Biochemist: What is the target, and where does the binder sit?

Structural biologist: It is M-zodatoxin-Lt8a, from the spider Lachesana tarabaevi. The site is helical, with aromatic and aliphatic side chains among many lysines. Every structure and effect on binding here comes from computation, not experiment.

Biochemist: The target sequence is GFFGNTWKKIKGKADKIMLKKAVKIMVKKEGISKEEAQAKVDAMSKKQIRLYLLKYYGKKALQKASEKL

The starting minibinder, 81 residues long, is MLYLVGGKLYSSEEIARYLAKVARNPTNKNVKELFKFVLDFLDDNKDDDSDETGLMYVSVMDGAEMIYKKWAKLNGIEVED

Backbone model:
């Protein structure tokens, strides 16, 4: 029904966005090509992508907080 | 940090409090409103590559998923992972 269909739409949209963010981060931080980063991210599960992003964003937030001390 | 969602500005704290409020009382109305909010958030911030917005993306999605699963359980609906 409505709730199930709308949730699938939300998740599909979010998965595409998170995949793109993971590729961009990987290019920036590992210095590899977009094609290499895309291949690595495509081999990851959705859970692995989410954890990769959490690890990256969490580390950056902690670094920013410590710089203000 | 302020986020544009459906033409309005919300702070990170306001978004977190809103998610918590829906999580405590995930009625059909509240979850429908949340779904619209999340769709707008995803669309309105899709091109923001900042680390702060990236963290918010993951946080909003984790919160929304938890709320949807709670709503489904309360309504006797099985949810796929």
């Amino acid at each position: 029904g409505f709730f199930g269909n709308t949730w699938k739409k939300i998740k599909g949209k979010a998965d595409k966005i998170m995949l793109k963010k993971a590729v961009k981060i990987m290019v920036k931080k590992e210095g590899i090509s977009k094609e290499e980063a895309q291949a690595k991210v495509d081999a990851m599960s959705k859970k692995q992508i989410r954890l990769y992003l959490l690890k990256y964003y969490g580390k950056k937030a902690l670094q920013k907080a410590s710089e203000k001390l | 940090m302020l986020y544009l969602v459906g033409g309005k500005l919300y702070s990170s704290e306001e978004i977190a409090r809103y998610l918590a409020k829906v999580a405590r009382n995930p009625t059909n109305k509240n979850v429908k409103e949340l779904f619209k909010f999340v769709l707008d958030f995803l669309d309105d911030n899709k091109d923001d590559d900042s680390d702060e917005t990236g963290l918010m993306y993951v946080s909003v999605m984790d919160g929304a998923e938890m709320i949807y699963k709670k709503w489904a359980k309360l309504n006797g609906i099985e949810v796929e992972d």

Would D49E+D51R+E65L be preferred over this starting reference?

Structural biologist: Binder Asp49 pairs with target Lys24, Asp51 touches Tyr56, Tyr57 and Lys60, and Glu65 meets Trp7 and Arg50. No, the reference is predicted to bind far better. Arg51 keeps only target Tyr57, and the Tyr56 hydrogen bond and Arg50 salt bridge disappear. Positive charge near Lys60 may hurt, though no replacement is isolated.

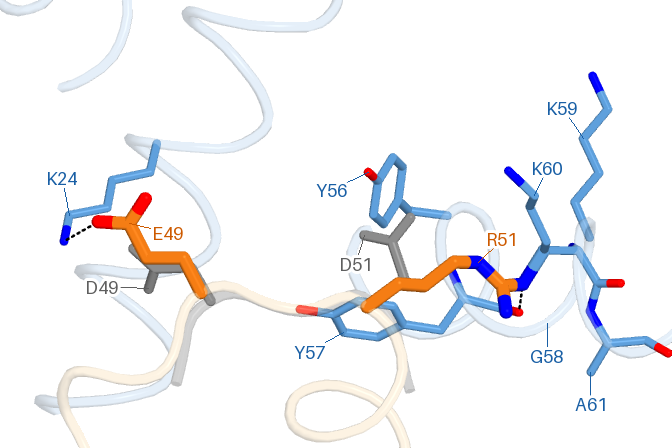
D51R and D49E, old side chains gray and new ones orange, with target residues including Lys24, Tyr56, Tyr57 and Lys60 in blue. Each close-up shows one of several predicted models, with close polar atoms joined by dashes; the text goes by what most predictions agree on, which may be fewer bonds.

Biochemist: What happens to binding with L4P+D51P+V58I?

Structural biologist: Binder Leu4 has no steady partner, Asp51 hydrogen-bonds to target Tyr56, and Val58 lies against Leu53, Leu54 and Tyr57. Predicted binding improves, making this the reference. Pro51 rests on target Tyr57 and Lys60, and Ile58 on Leu54 and Tyr57. Binder Lys46 and Asp49 now engage target Lys21, although Glu65 loses Arg50. Proline may settle the start of helix 3 and the adjoining loop, but the credit belongs to the set.

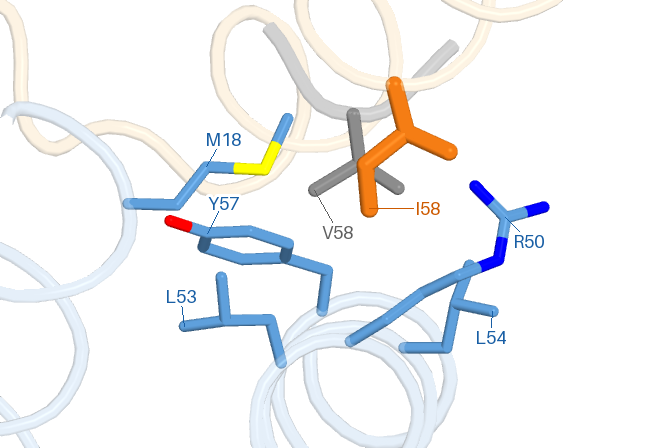
V58I beside target Leu53, Leu54 and Tyr57.

Biochemist: Up, down or flat for N28S?

Structural biologist: Binder Asn28 touches target Phe3. Flat, in the prediction. Serine touches the same ring, so the amide seems unnecessary.

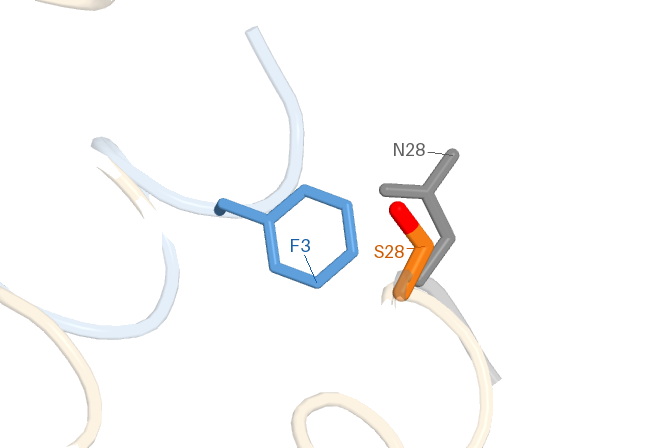
N28S beside target Phe3.

Biochemist: How does I77V alter recognition?

Structural biologist: Binder Ile77 sits in a loop without lasting target contact. Modelled recognition is essentially unchanged. Valine finds no partner either, which probably explains it, although binder Met61 regains a contact with target Trp7.

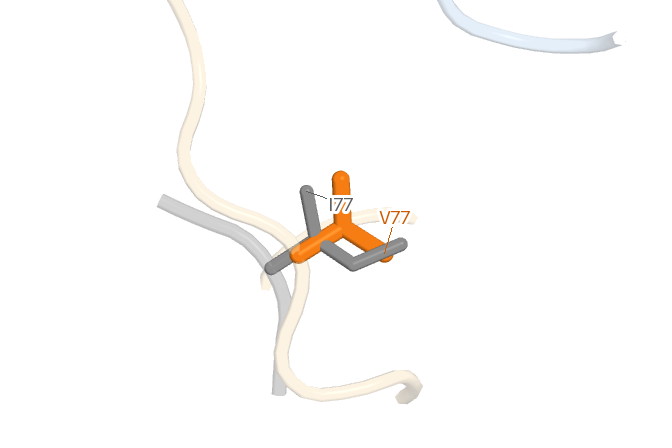
I77V, with no target residue near enough to draw.

Biochemist: Would V31A+L42I+Y68H be preferred over the reference?

Structural biologist: Binder Val31 touches target Phe3, Leu42 meets Lys13 and Ala14, and Tyr68 spans Phe3 and Trp7. No, predicted binding is far worse. Ala31 still reaches Phe3, Ile42 shifts to Ile10 and Lys13, and His68 keeps only Trp7. Thinner hydrophobic cover around target Phe3 is a plausible cause, but the shift at binder position 42 could also matter.

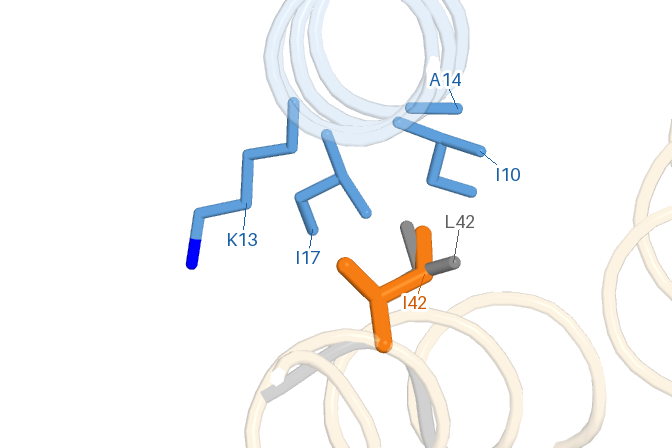
L42I among target Ile10, Lys13, Ala14 and Ile17.

Biochemist: What happens if we go with Y57I?

Structural biologist: The binder's own Tyr57 leans on target Ile17. Computed binding improves, and this mutant becomes the reference. Ile57 only grazes target Ile17, Met18 and Lys21, while binder Leu42 gains Ile17 and Met61 gains Trp7. Removing the bulky ring may let the surrounding side chains seat better.

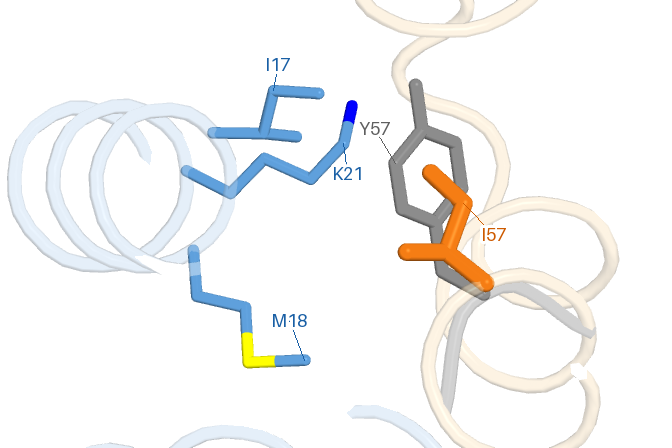
Y57I near target Ile17, Met18 and Lys21.

Biochemist: Is F35H+L42E+E65Q up, down or flat?

Structural biologist: Binder Phe35 nestles among target Phe3, Thr6, Trp7 and Ile10; Leu42 meets Lys13, Ala14 and Ile17; Glu65 touches Trp7. Down, by prediction. His35 loses Phe3, Glu42 lies against Ile10 and Ile17, and Gln65 keeps Trp7. Polar groups at binder positions 35 and 42 probably suit this greasy surface poorly.

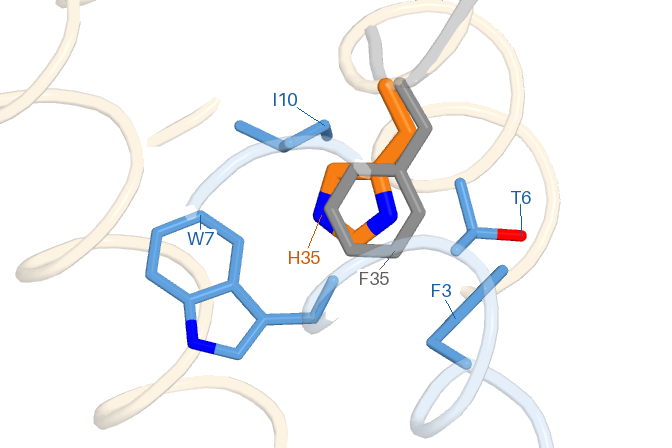
F35H with target Phe3, Thr6, Trp7 and Ile10.

Biochemist: How does F35S+L55I+E65Y change recognition?

Structural biologist: Binder Phe35 and Glu65 share target Trp7, and Leu55 rests on target Tyr57. Predicted recognition worsens. Ile55 and Tyr65 keep those partners, but Ser35 merely brushes target Thr6 and Ile10. The space left by the phenyl ring is the likeliest cause.

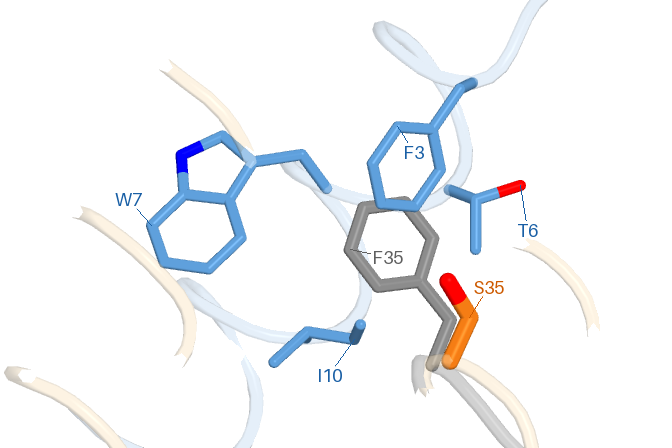
F35S facing target Phe3, Thr6, Trp7 and Ile10.

Biochemist: Would N28S+D43P+E65K beat the reference?

Structural biologist: Binder Asn28 touches target Phe3, Asp43 forms a salt bridge with Lys13, and Glu65 meets Trp7. No, neither is predicted to bind better. Ser28 and Lys65 retain their partners, while Pro43 has none. That salt bridge seems dispensable, unless the other replacements compensate.

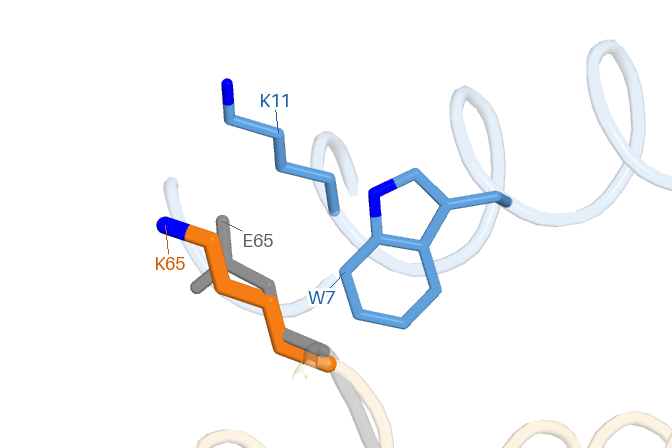
E65K near target Trp7 and Lys11.

Biochemist: What becomes of binding with F35I+D43R+D49Q?

Structural biologist: Binder Phe35 lies against target Phe3 and Trp7, Asp43 pairs with Lys13, and Asp49 with Lys21 and Lys24. Binding is expected to weaken. Ile35 misses Trp7, Arg43 has no steady contact, and Gln49 only skims its lysines. Lost aromatic packing and lost charge pairing could both contribute.

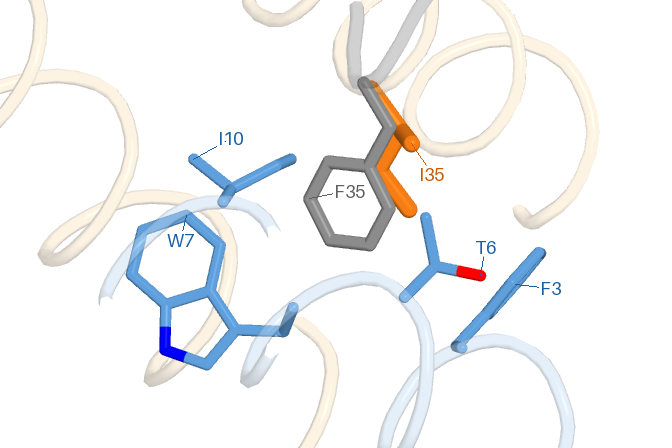
F35I amid target Phe3, Thr6, Trp7 and Ile10.

Biochemist: Up, down or flat with W71M?

Structural biologist: Binder Trp71 rests against target Phe3. The prediction is flat. Methionine keeps that contact, suggesting a flexible hydrophobic chain suffices. A salt bridge also appears between binder Glu80 and target Lys8, without evident benefit.

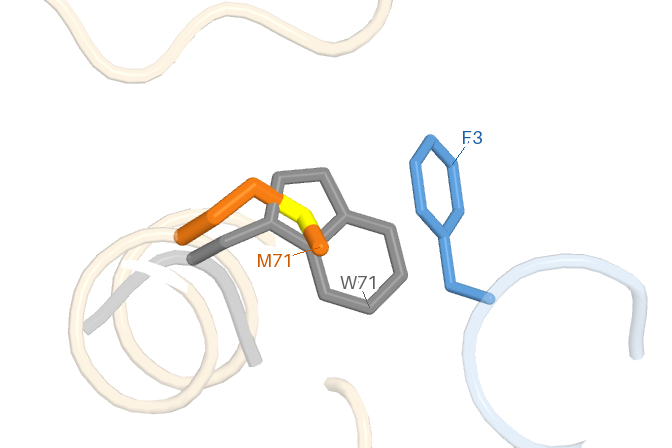
W71M next to target Phe3.

Biochemist: How does K46L+D48E+G54F affect recognition?

Structural biologist: Binder Lys46 touches target Ile17 and, like Asp48, makes a backbone hydrogen bond with Lys21; Gly54 scarcely reaches target Tyr57. Modelled recognition worsens. Those loop contacts survive, and Phe54 meets target Met18, Leu53, Leu54 and Tyr57. However, binder Asp49 loses its salt bridges and Leu55 loses Tyr57, so the added ring may wedge its neighbours away.

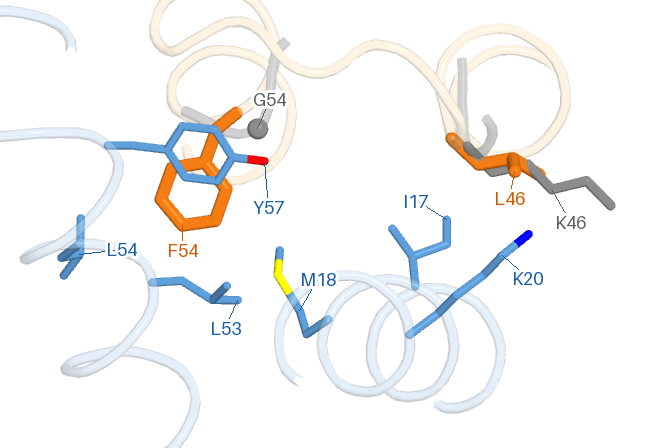
G54F and K46L with target Ile17, Met18, Leu53, Leu54 and Tyr57.

Biochemist: Would G54Y+L55V+I57N be preferred for engaging the target?

Structural biologist: Binder Gly54 grazes target Tyr57, Leu55 packs against it, and Ile57 lightly meets Ile17, Met18 and Lys21. No, the reference is predicted to bind far better. Tyr54 reaches target Leu53 and Tyr57, but Val55 disengages and Asn57 stays marginal. Binder Ile58 loses its packing, and Asp62 its bridge to target Arg50. Crowding at binder position 54 is again plausible, though not isolated.

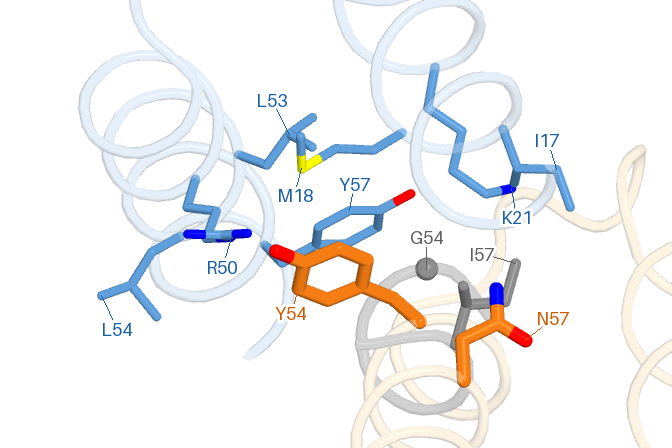
G54Y and I57N near target Ile17, Lys21, Leu53 and Tyr57.

Biochemist: What happens with N28S alone on the present reference?

Structural biologist: Binder Asn28 still touches target Phe3. Predicted binding is roughly unchanged. Serine again preserves the contact, so either small polar residue appears adequate.

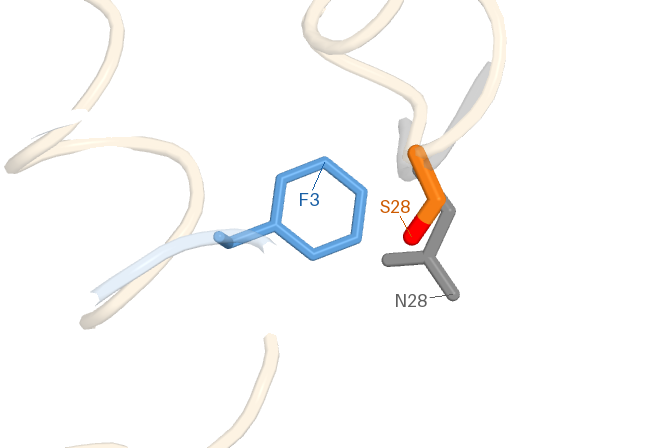
N28S alongside target Phe3.

Biochemist: And Y68W: up, down or flat?

Structural biologist: Binder Tyr68 covers target Phe3 and Trp7. Flat, as computed. Tryptophan keeps both and adds target Gly4, so tyrosine probably already supplies the useful cover.

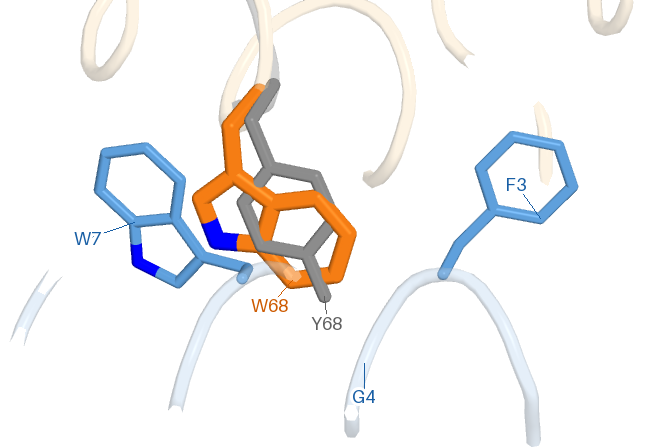
Y68W with target Phe3, Gly4 and Trp7.

Biochemist: How does E52Y alter recognition?

Structural biologist: Binder Glu52 forms a salt bridge with target Lys64. Predicted recognition stays about the same. Tyr52 lies against target Ala61 and Lys64, while binder Ile58 loses Tyr57. The new packing may simply offset the losses.

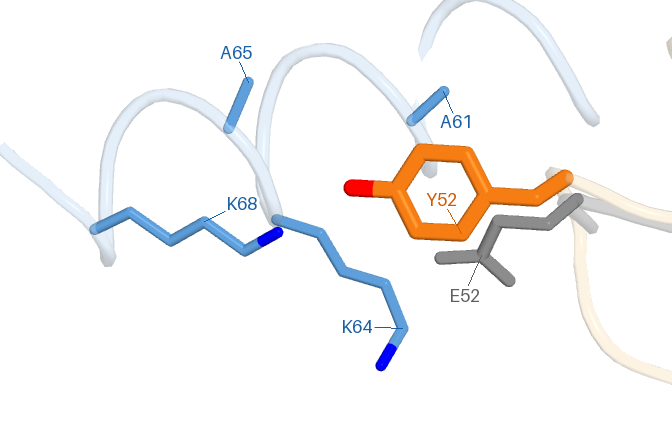
E52Y near target Ala61, Lys64, Ala65 and Lys68.

Biochemist: Which design is best overall?

Structural biologist: The one carrying L4P+D51P+V58I and Y57I, predicted to bind far better than the start, with a confidently modelled interface. Its sequence is MLYPVGGKLYSSEEIARYLAKVARNPTNKNVKELFKFVLDFLDDNKDDDSPETGLMIISVMDGAEMIYKKWAKLNGIEVED

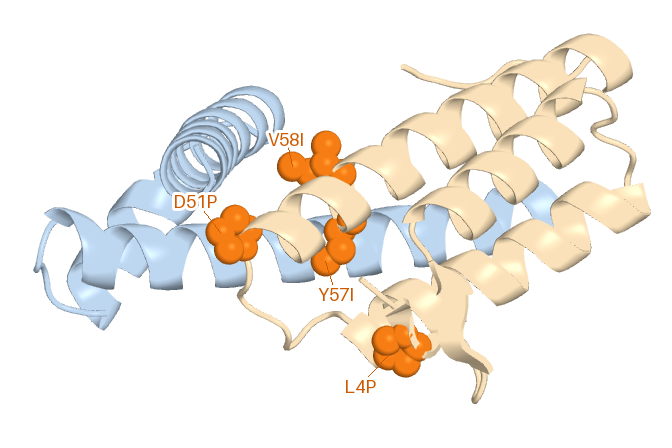
The whole final complex, target pale blue and binder pale orange, with side chains that differ from the start as orange spheres.

Biochemist: So what does this target want from a binder?

Structural biologist: The predictions favor hydrophobic cover over target Phe3, Trp7, Ile10 and Ala14, supplied by aromatic Phe35 and Tyr68 and by nonpolar Val31, Leu42 and Met61. Around target Tyr57 they favor binder Pro51, Leu55 and Ile58, with little Gly54 leaving room. Binder position 57 does better with isoleucine than tyrosine, the only gain traced to a single replacement. Acidic binder Asp49 and Asp62 complement target Lys21, Lys24 and Arg50, while binder positions 28, 52, 71 and 77 tolerate the alternatives tried.

On the evidence of combined replacements, the predictions argue against arginine at binder position 51, removing the phenyl ring at 35, charge at 42, neutralizing 49, thinning the cover at 31 and 68, and large rings at 54, even when they add contacts.